A tyrosine near the end of a helix, with a leucine beside it and an acidic loop just beyond, marks our site on a nucleotidyltransferase domain-containing protein from Heliorestis convoluta. The binder is an antibody Fv. Every structure and binding effect here is computed, and none is measured.

Target: MLPYEKDINKIRSQLIEKFNPIDIILFGSCAKKRVRRGSDIDLCIIISTKNKRETTMEMYLAIESDIDIDFVLFTPDEWLTYKEDLTTFAGLIHRTGVSILDRYSEI

Starting binder: VH: QVQLQQPGAELVKPGASVKLSCKASGYISTSDLFHWVKQRPGRGLEWIGRIRFFSGFTKYNEKFKSKATLTVDKPSSTAYMQLSSLTSEDSAVYYCARAIVSGGKLSHYWGQGTTLTVSS VL: QAVVTQESALTTSPGETVTLTCRSSTGAVADKMFANWVQEKPDHLFTGLIGGTSNRTPGVPARFSGSLIGDKAALTITGAQTEDEAIYFCALLYKRHLVFGGGTKLTVL

Predicted starting complex, target first:
Amino acid sequence: MLPYEKDINKIRSQLIEKFNPIDIILFGSCAKKRVRRGSDIDLCIIISTKNKRETTMEMYLAIESDIDIDFVLFTPDEWLTYKEDLTTFAGLIHRTGVSILDRYSEI
Amino acid sequence: QVQLQQPGAELVKPGASVKLSCKASGYISTSDLFHWVKQRPGRGLEWIGRIRFFSGFTKYNEKFKSKATLTVDKPSSTAYMQLSSLTSEDSAVYYCARAIVSGGKLSHYWGQGTTLTVSS
Amino acid sequence: QAVVTQESALTTSPGETVTLTCRSSTGAVADKMFANWVQEKPDHLFTGLIGGTSNRTPGVPARFSGSLIGDKAALTITGAQTEDEAIYFCALLYKRHLVFGGGTKLTVL
Repeated sequence: MLPYEKDINKIRSQLIEKFNPIDIILFGSCAKKRVRRGSDIDLCIIISTKNKRETTMEMYLAIESDIDIDFVLFTPDEWLTYKEDLTTFAGLIHRTGVSILDRYSEI
Repeated sequence: QVQLQQPGAELVKPGASVKLSCKASGYISTSDLFHWVKQRPGRGLEWIGRIRFFSGFTKYNEKFKSKATLTVDKPSSTAYMQLSSLTSEDSAVYYCARAIVSGGKLSHYWGQGTTLTVSS
Repeated sequence: QAVVTQESALTTSPGETVTLTCRSSTGAVADKMFANWVQEKPDHLFTGLIGGTSNRTPGVPARFSGSLIGDKAALTITGAQTEDEAIYFCALLYKRHLVFGGGTKLTVL
């Protein structure tokens, strides 16, 4: 069973419906399958927006979850610029995360 | 024009429950959140929790999870907070506050509060 | 168990610019904390001023502005007026849990 599987899929569905992101990337403890009580769900959202701060605020307020979520947003241009740079947070996420845009499930 | 109407005062006995109301005027969007806040003299403001009006989804301050229950009644445009097993520690002014997010902008509007007195 | 700290009292004069601050015990106030500012006047009259760090609620006078300054959230009153004498609370969002500061009593002489 994947960590927080039902919760993550509910969050995923809300993000797609309300924000239509280009990608949703699970990272951190859930992606490493090292979840403990109180662990956050760490999500990197690739999204077209003119203002990441406002979009981030909208996500924190709009997404309904019993588990705390930590959102990190990149525009597509930022993601393409930095995802291959191993010294950046985007590079770390790209190397260690898993896309869940299609679904968070066991293959 | 956004207004929140709360009763001015409630007097209740220890051990009872009370249901405090917060009636909103005007349009309520699907994204609107209603917060509840406790104020005691010298204790500042304490966040009790919030409810999304249209979905009924709640988030509580852990301190208040066993004390407060948030609900909504959509036909009357009214948010409710029920407080149970009342003690003198529950005597306070209770505010509702409506948070509205539109176009990435957050606005908030406050009721004038209900003074709850828990007295034998 | 985060604590939000504000100046207990500040004094200003009509026409002056005054800045109230809001500090988090967890470190610098981050963009994700979306500071809120509310004004309390006598008889429990609460008016929401600022949401989302800098968003002025419609109807709030333009002299009120919100920002991040250094490690703190800030409420700036540009050209304070005698009616601005009030208690000002900030609230910081810690994920989805709000914590209020103790409030700043602003006196306008």

Numbering runs sequentially along each chain. Binder residues are labelled heavy or light; all others are the target's. Initially, the antibody meets the helix from Arg53 to Ala62, the loop after it, and Asp40 and Asp70 nearby. Each design is built on, and compared with, the best so far: the incumbent.

The first design changes heavy Phe57 to Leu (CDR-H2) and heavy Leu106 to Lys (CDR-H3). What this does, by prediction, is reduce binding. The ring lay against Glu64 and Ser65, whereas leucine reaches only Glu64. Lysine gives up the hydrophobic contact with Met57 and just grazes Leu61, plausibly a poor neighbour for a charge.

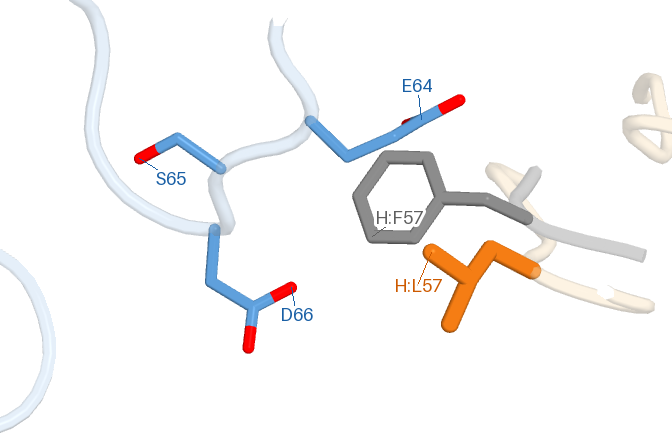
Heavy Phe57 to Leu near Glu64, Ser65 and Asp66, with the old side chain gray, the new one orange and target residues blue. In every panel, a dashed line is a polar contact in that particular model; some don't hold up in repeat predictions, and the text doesn't count them.

Next, heavy Leu33 to Tyr, in CDR-H1. Predicted binding outlook: likely neutral. Leucine rests against Leu61, which tyrosine only brushes, but light Phe34 picks up that contact, perhaps compensating. The starting design stays.

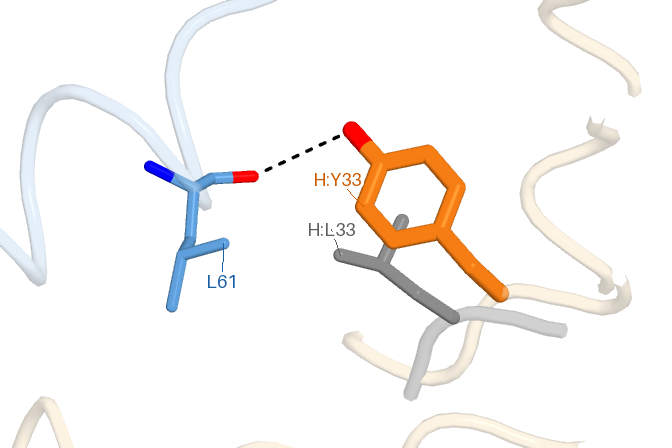
Heavy Leu33 to Tyr beside Leu61.

With heavy Arg52 to His (CDR-H2) and light Arg96 to Tyr (CDR-L3), predicted affinity is far lower than the incumbent's. Heavy Arg52 had hydrogen-bonded to the Leu61 and Ala62 backbone and formed a salt bridge with Glu64; light Arg96 had paired with Asp68. Removing both charges may matter, but the variant cannot be placed reliably, so its contacts are unknown.

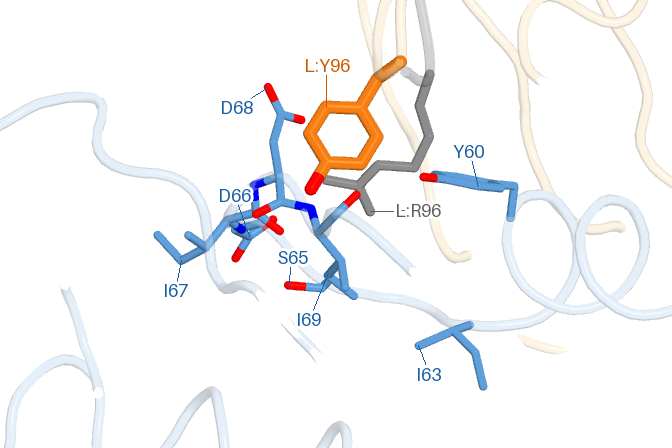
Light Arg96 to Tyr, laid onto the earlier pose, near Tyr60, Ile63 and Asp68.

If you change heavy Leu106 to Phe and light Phe34 to Leu (CDR-L1), modelled binding goes down. The new heavy-chain ring finds no lasting partner, where leucine had Met57. Light Leu34 keeps Met57 but trades Tyr60 for Leu61. Both remain hydrophobic, so shape is the likelier problem.

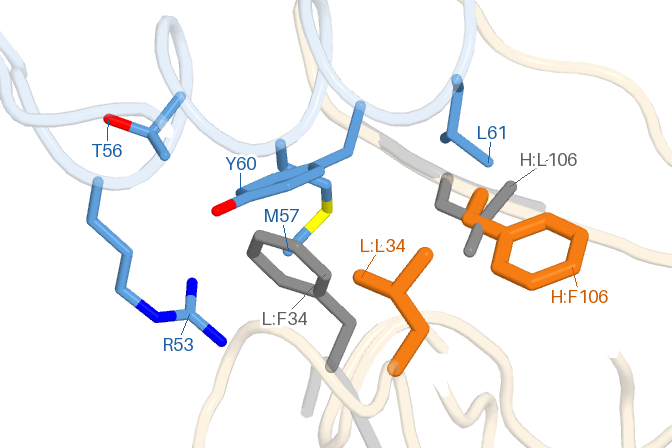
Light Phe34 to Leu and heavy Leu106 to Phe, with Met57, Tyr60 and Leu61.

What light His97 to Arg does, in CDR-L3, is boost predicted binding. Neither side chain holds a consistent contact with the target, so contacts do not explain this, though added positive charge may suit the acidic surroundings. This design becomes the incumbent.

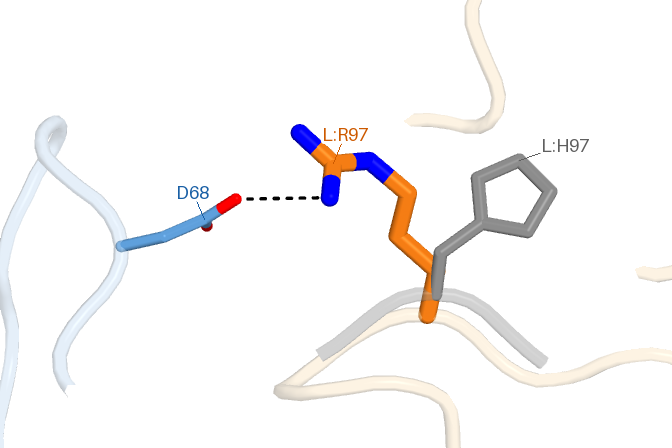
Light His97 to Arg, shown with Asp68.

Now take heavy Leu106 to Asn with light Leu93 to Ile (CDR-L3). Predicted outlook: strongly negative. In the incumbent, heavy Leu106 touches Met57 and Leu61; the polar asparagine holds neither, and light position 93 stays out of contact. Lost hydrophobic packing is a reasonable suspect.

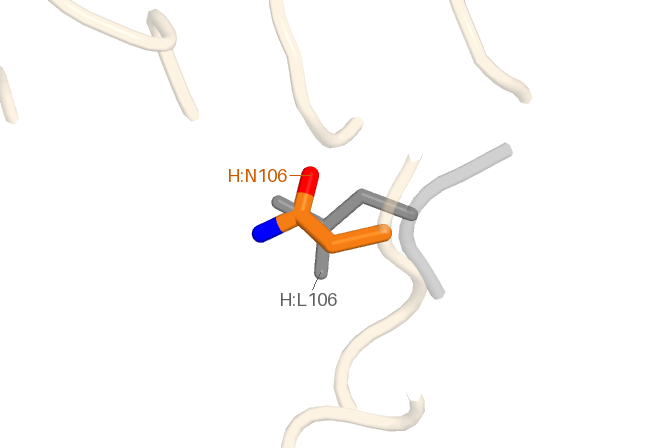
Heavy Leu106 to Asn, with the old binder laid onto the new pose and no target residue close enough to draw.

For heavy Ser31 to Asn (CDR-H1) with light Leu93 to Met, computed affinity is higher. Heavy position 31 engages nothing before or after, while the longer, flexible methionine reaches Tyr60. Heavy Lys59 gains a hydrogen bond to the Ser65 backbone, and light Arg96 loses its Asp68 salt bridge but gains Tyr60. The mutations' separate shares are unknown; both are carried forward.

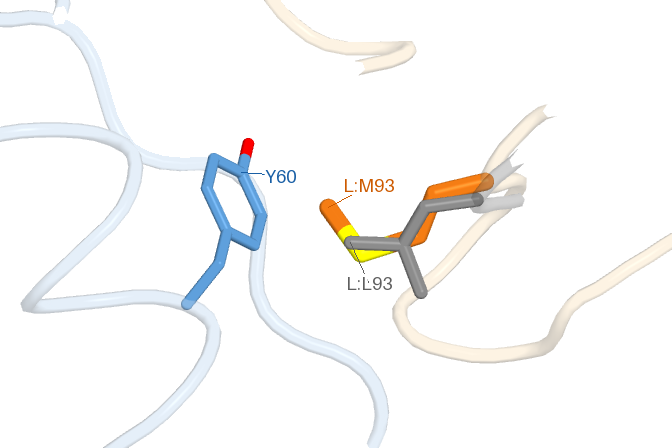
Light Leu93 to Met beside Tyr60.

If you change light Gly52 to Glu (CDR-L2) and light Met93 to Arg, expected binding falls. The glycine's backbone hydrogen bond to Arg53 disappears, and glutamate merely skims Met57. Arginine bonds to the Tyr60 backbone instead of nestling against that residue. These charges may fit poorly so near the helix's hydrophobic face.

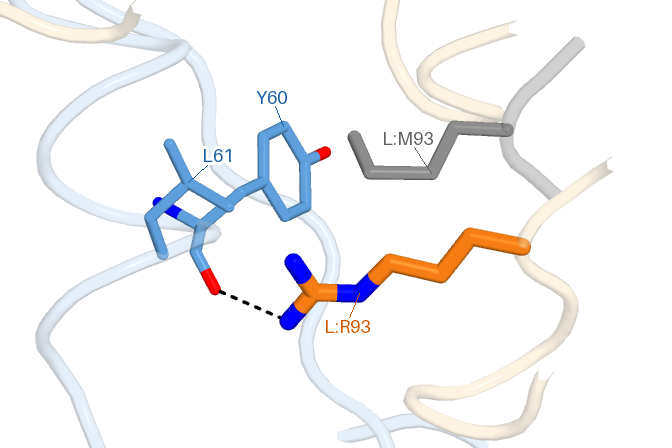
Light Met93 to Arg, with Tyr60 and Leu61.

What heavy Leu33 to Pro and heavy Arg52 to Gly do together is sharply reduce predicted binding. No trustworthy complex emerges. Glycine cannot reproduce arginine's hold on Leu61, Ala62 and Glu64, and proline, replacing a Leu61 contact, might distort its loop.

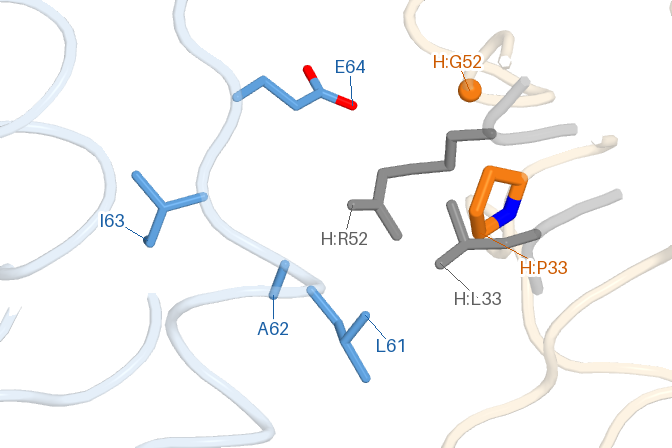
Heavy Arg52 to Gly and heavy Leu33 to Pro, with Leu61, Ala62 and Glu64.

Consider heavy Val101 to Asn (CDR-H3) with light Phe34 to Leu. Modelled outlook: strongly negative. Asparagine actually sits more firmly against Glu58 and Leu61 than valine did. However, the light-chain ring spanned Arg53, Thr56, Met57 and Tyr60, while leucine covers Met57 and Leu61. A broad, flat side chain may suit this helix better.

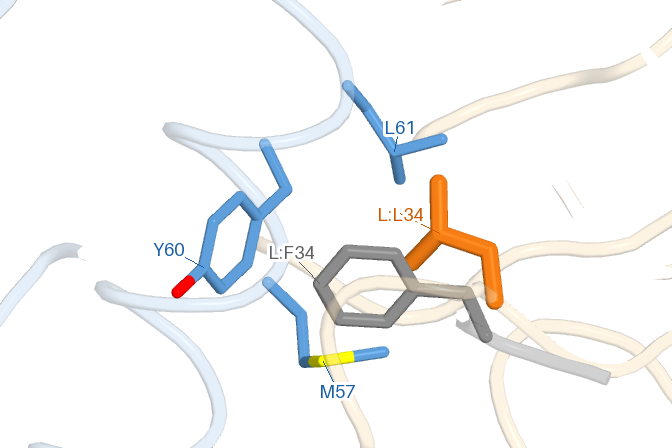
Light Phe34 to Leu near Met57, Tyr60 and Leu61, with the old binder laid onto the new pose.

With light Phe34 to Leu and light Arg96 to Lys, predicted affinity is much lower. Leucine again covers less of the helix. Lysine keeps the charge and the Ile63 backbone bond, and swaps a backbone bond at Ser65 for one at Tyr60, but no longer leans on Tyr60. Suspicion of light Leu34 grows, although it is never tested alone.

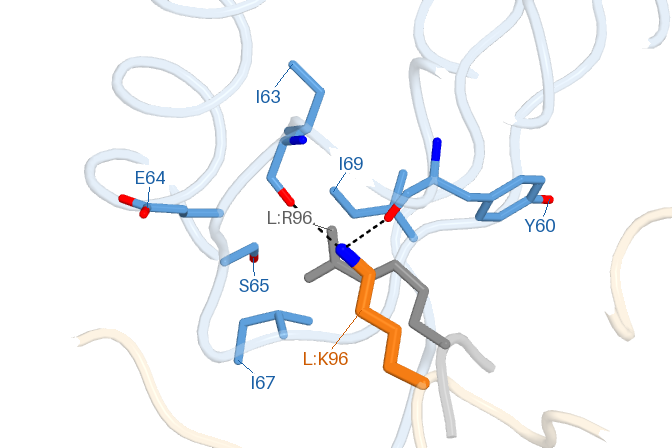
Light Arg96 to Lys, with Tyr60, Ile63 and Ser65.

If you change heavy Arg52 to Phe and light Arg96 to Gln, computed binding drops steeply. Phenylalanine touches Leu61 and Ala62 but can supply neither arginine's hydrogen bonds nor its Glu64 salt bridge. Glutamine still bonds to backbone, at Tyr60 and Ile63, so the heavy-chain mutation seems the likelier cause.

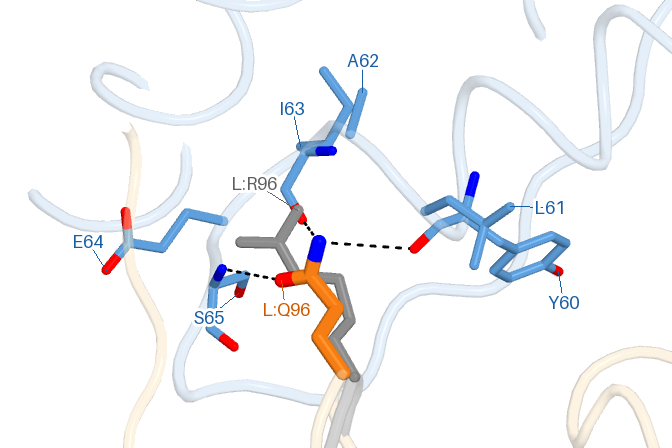
Light Arg96 to Gln near Tyr60, Ile63 and Glu64, with the old binder laid onto the new pose.

What heavy Ser55 to Ile and heavy Phe57 to Tyr do, both in CDR-H2, is greatly weaken predicted binding. Isoleucine lacks the hydroxyl that bonded to Glu64, and tyrosine keeps Glu64 but loses Ser65. Heavy Arg52 also ends up near the like charge of Lys18. Together these suggest a disturbed grip on the loop.

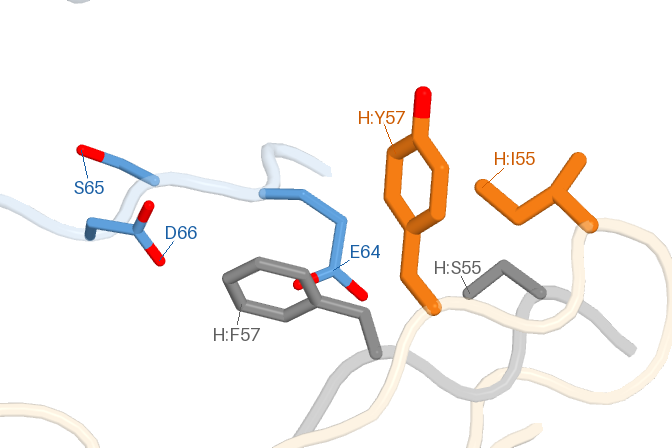
Heavy Phe57 to Tyr and heavy Ser55 to Ile, with Glu64, Ser65 and Asp66.

Next come heavy Leu106 to Val and light Arg96 to Gln. Predicted outlook: likely positive. Valine lets go of Met57 but keeps Leu61, which heavy Val101 now also presses against. Glutamine lies along Tyr60 and bonds to the Tyr60 and Ile63 backbone, so a charge appears unnecessary here. Neither mutation is isolated, but glutamine's presence in this new incumbent further implicates heavy Arg52 to Phe in the earlier loss.

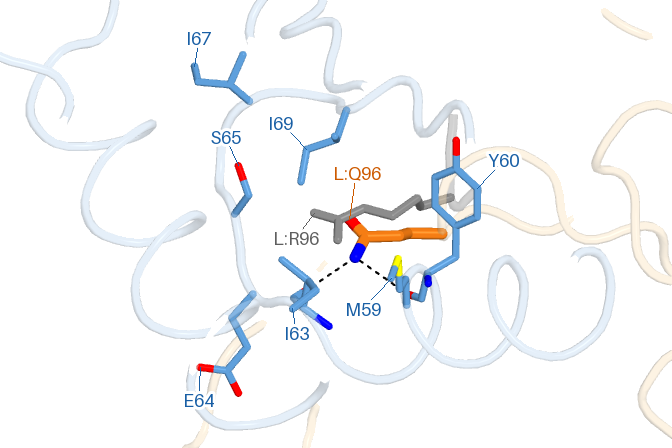
Light Arg96 to Gln, with Tyr60, Ile63 and Ser65.

For heavy Leu33 to Met with light Lys32 to Pro (CDR-L1), modelled affinity is lower. Heavy position 33 only grazes Leu61 either way. The lysine had touched Thr56, paired with Asp70 and bonded to the Phe71 backbone; proline retains only a faint touch on Tyr60, which probably explains the decline.

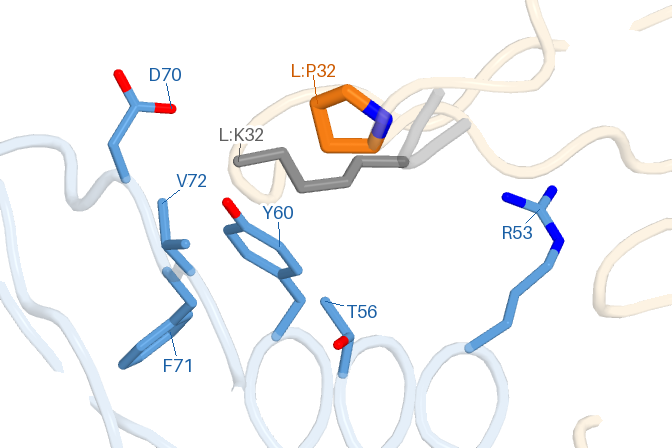
Light Lys32 to Pro, with Thr56, Tyr60, Asp70 and Phe71.

The incumbent therefore stands as the best design, carrying heavy Ser31 to Asn, heavy Leu106 to Val, light Leu93 to Met, light Arg96 to Gln and light His97 to Arg. It is predicted to bind far better than the start, with a confidently modelled interface in which light Arg97 now pairs with Asp68 and light Met93 contacts Leu61.

Final binder: VH: QVQLQQPGAELVKPGASVKLSCKASGYISTNDLFHWVKQRPGRGLEWIGRIRFFSGFTKYNEKFKSKATLTVDKPSSTAYMQLSSLTSEDSAVYYCARAIVSGGKVSHYWGQGTTLTVSS VL: QAVVTQESALTTSPGETVTLTCRSSTGAVADKMFANWVQEKPDHLFTGLIGGTSNRTPGVPARFSGSLIGDKAALTITGAQTEDEAIYFCALMYKQRLVFGGGTKLTVL

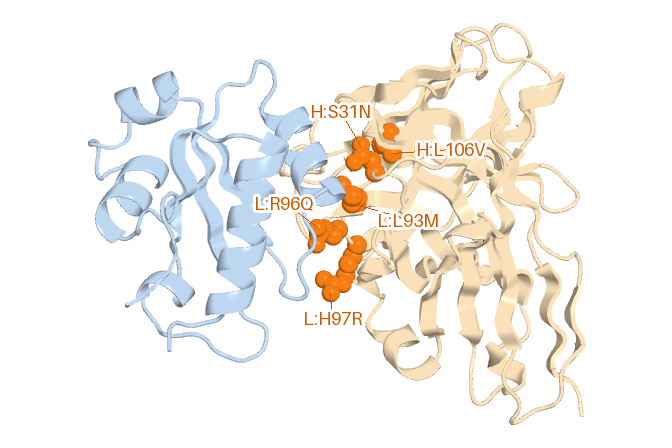
The final complex, with the target pale blue, the binder pale orange and side chains that differ from the start as orange spheres.

What does this target want? Since most mutations come in pairs, the lessons are inferences. Along the helix, the predictions favor hydrophobic cover: an aromatic ring at light 34 across Arg53, Thr56 and Met57, methionine at light 93, and compact aliphatic residues at heavy 101 and 106 against Leu61. Around Glu64, they favor arginine at heavy 52, a small hydroxyl at heavy 55 and phenylalanine at heavy 57. Glutamine at light 96 serves the exposed backbone, while positive side chains at light 32, 95 and 97 and heavy 59 meet Asp70, Asp40 and Asp68.

The predictions argue against replacing heavy Arg52, shrinking light Phe34, removing light Lys32, or putting a charged, polar or aromatic side chain at heavy 106.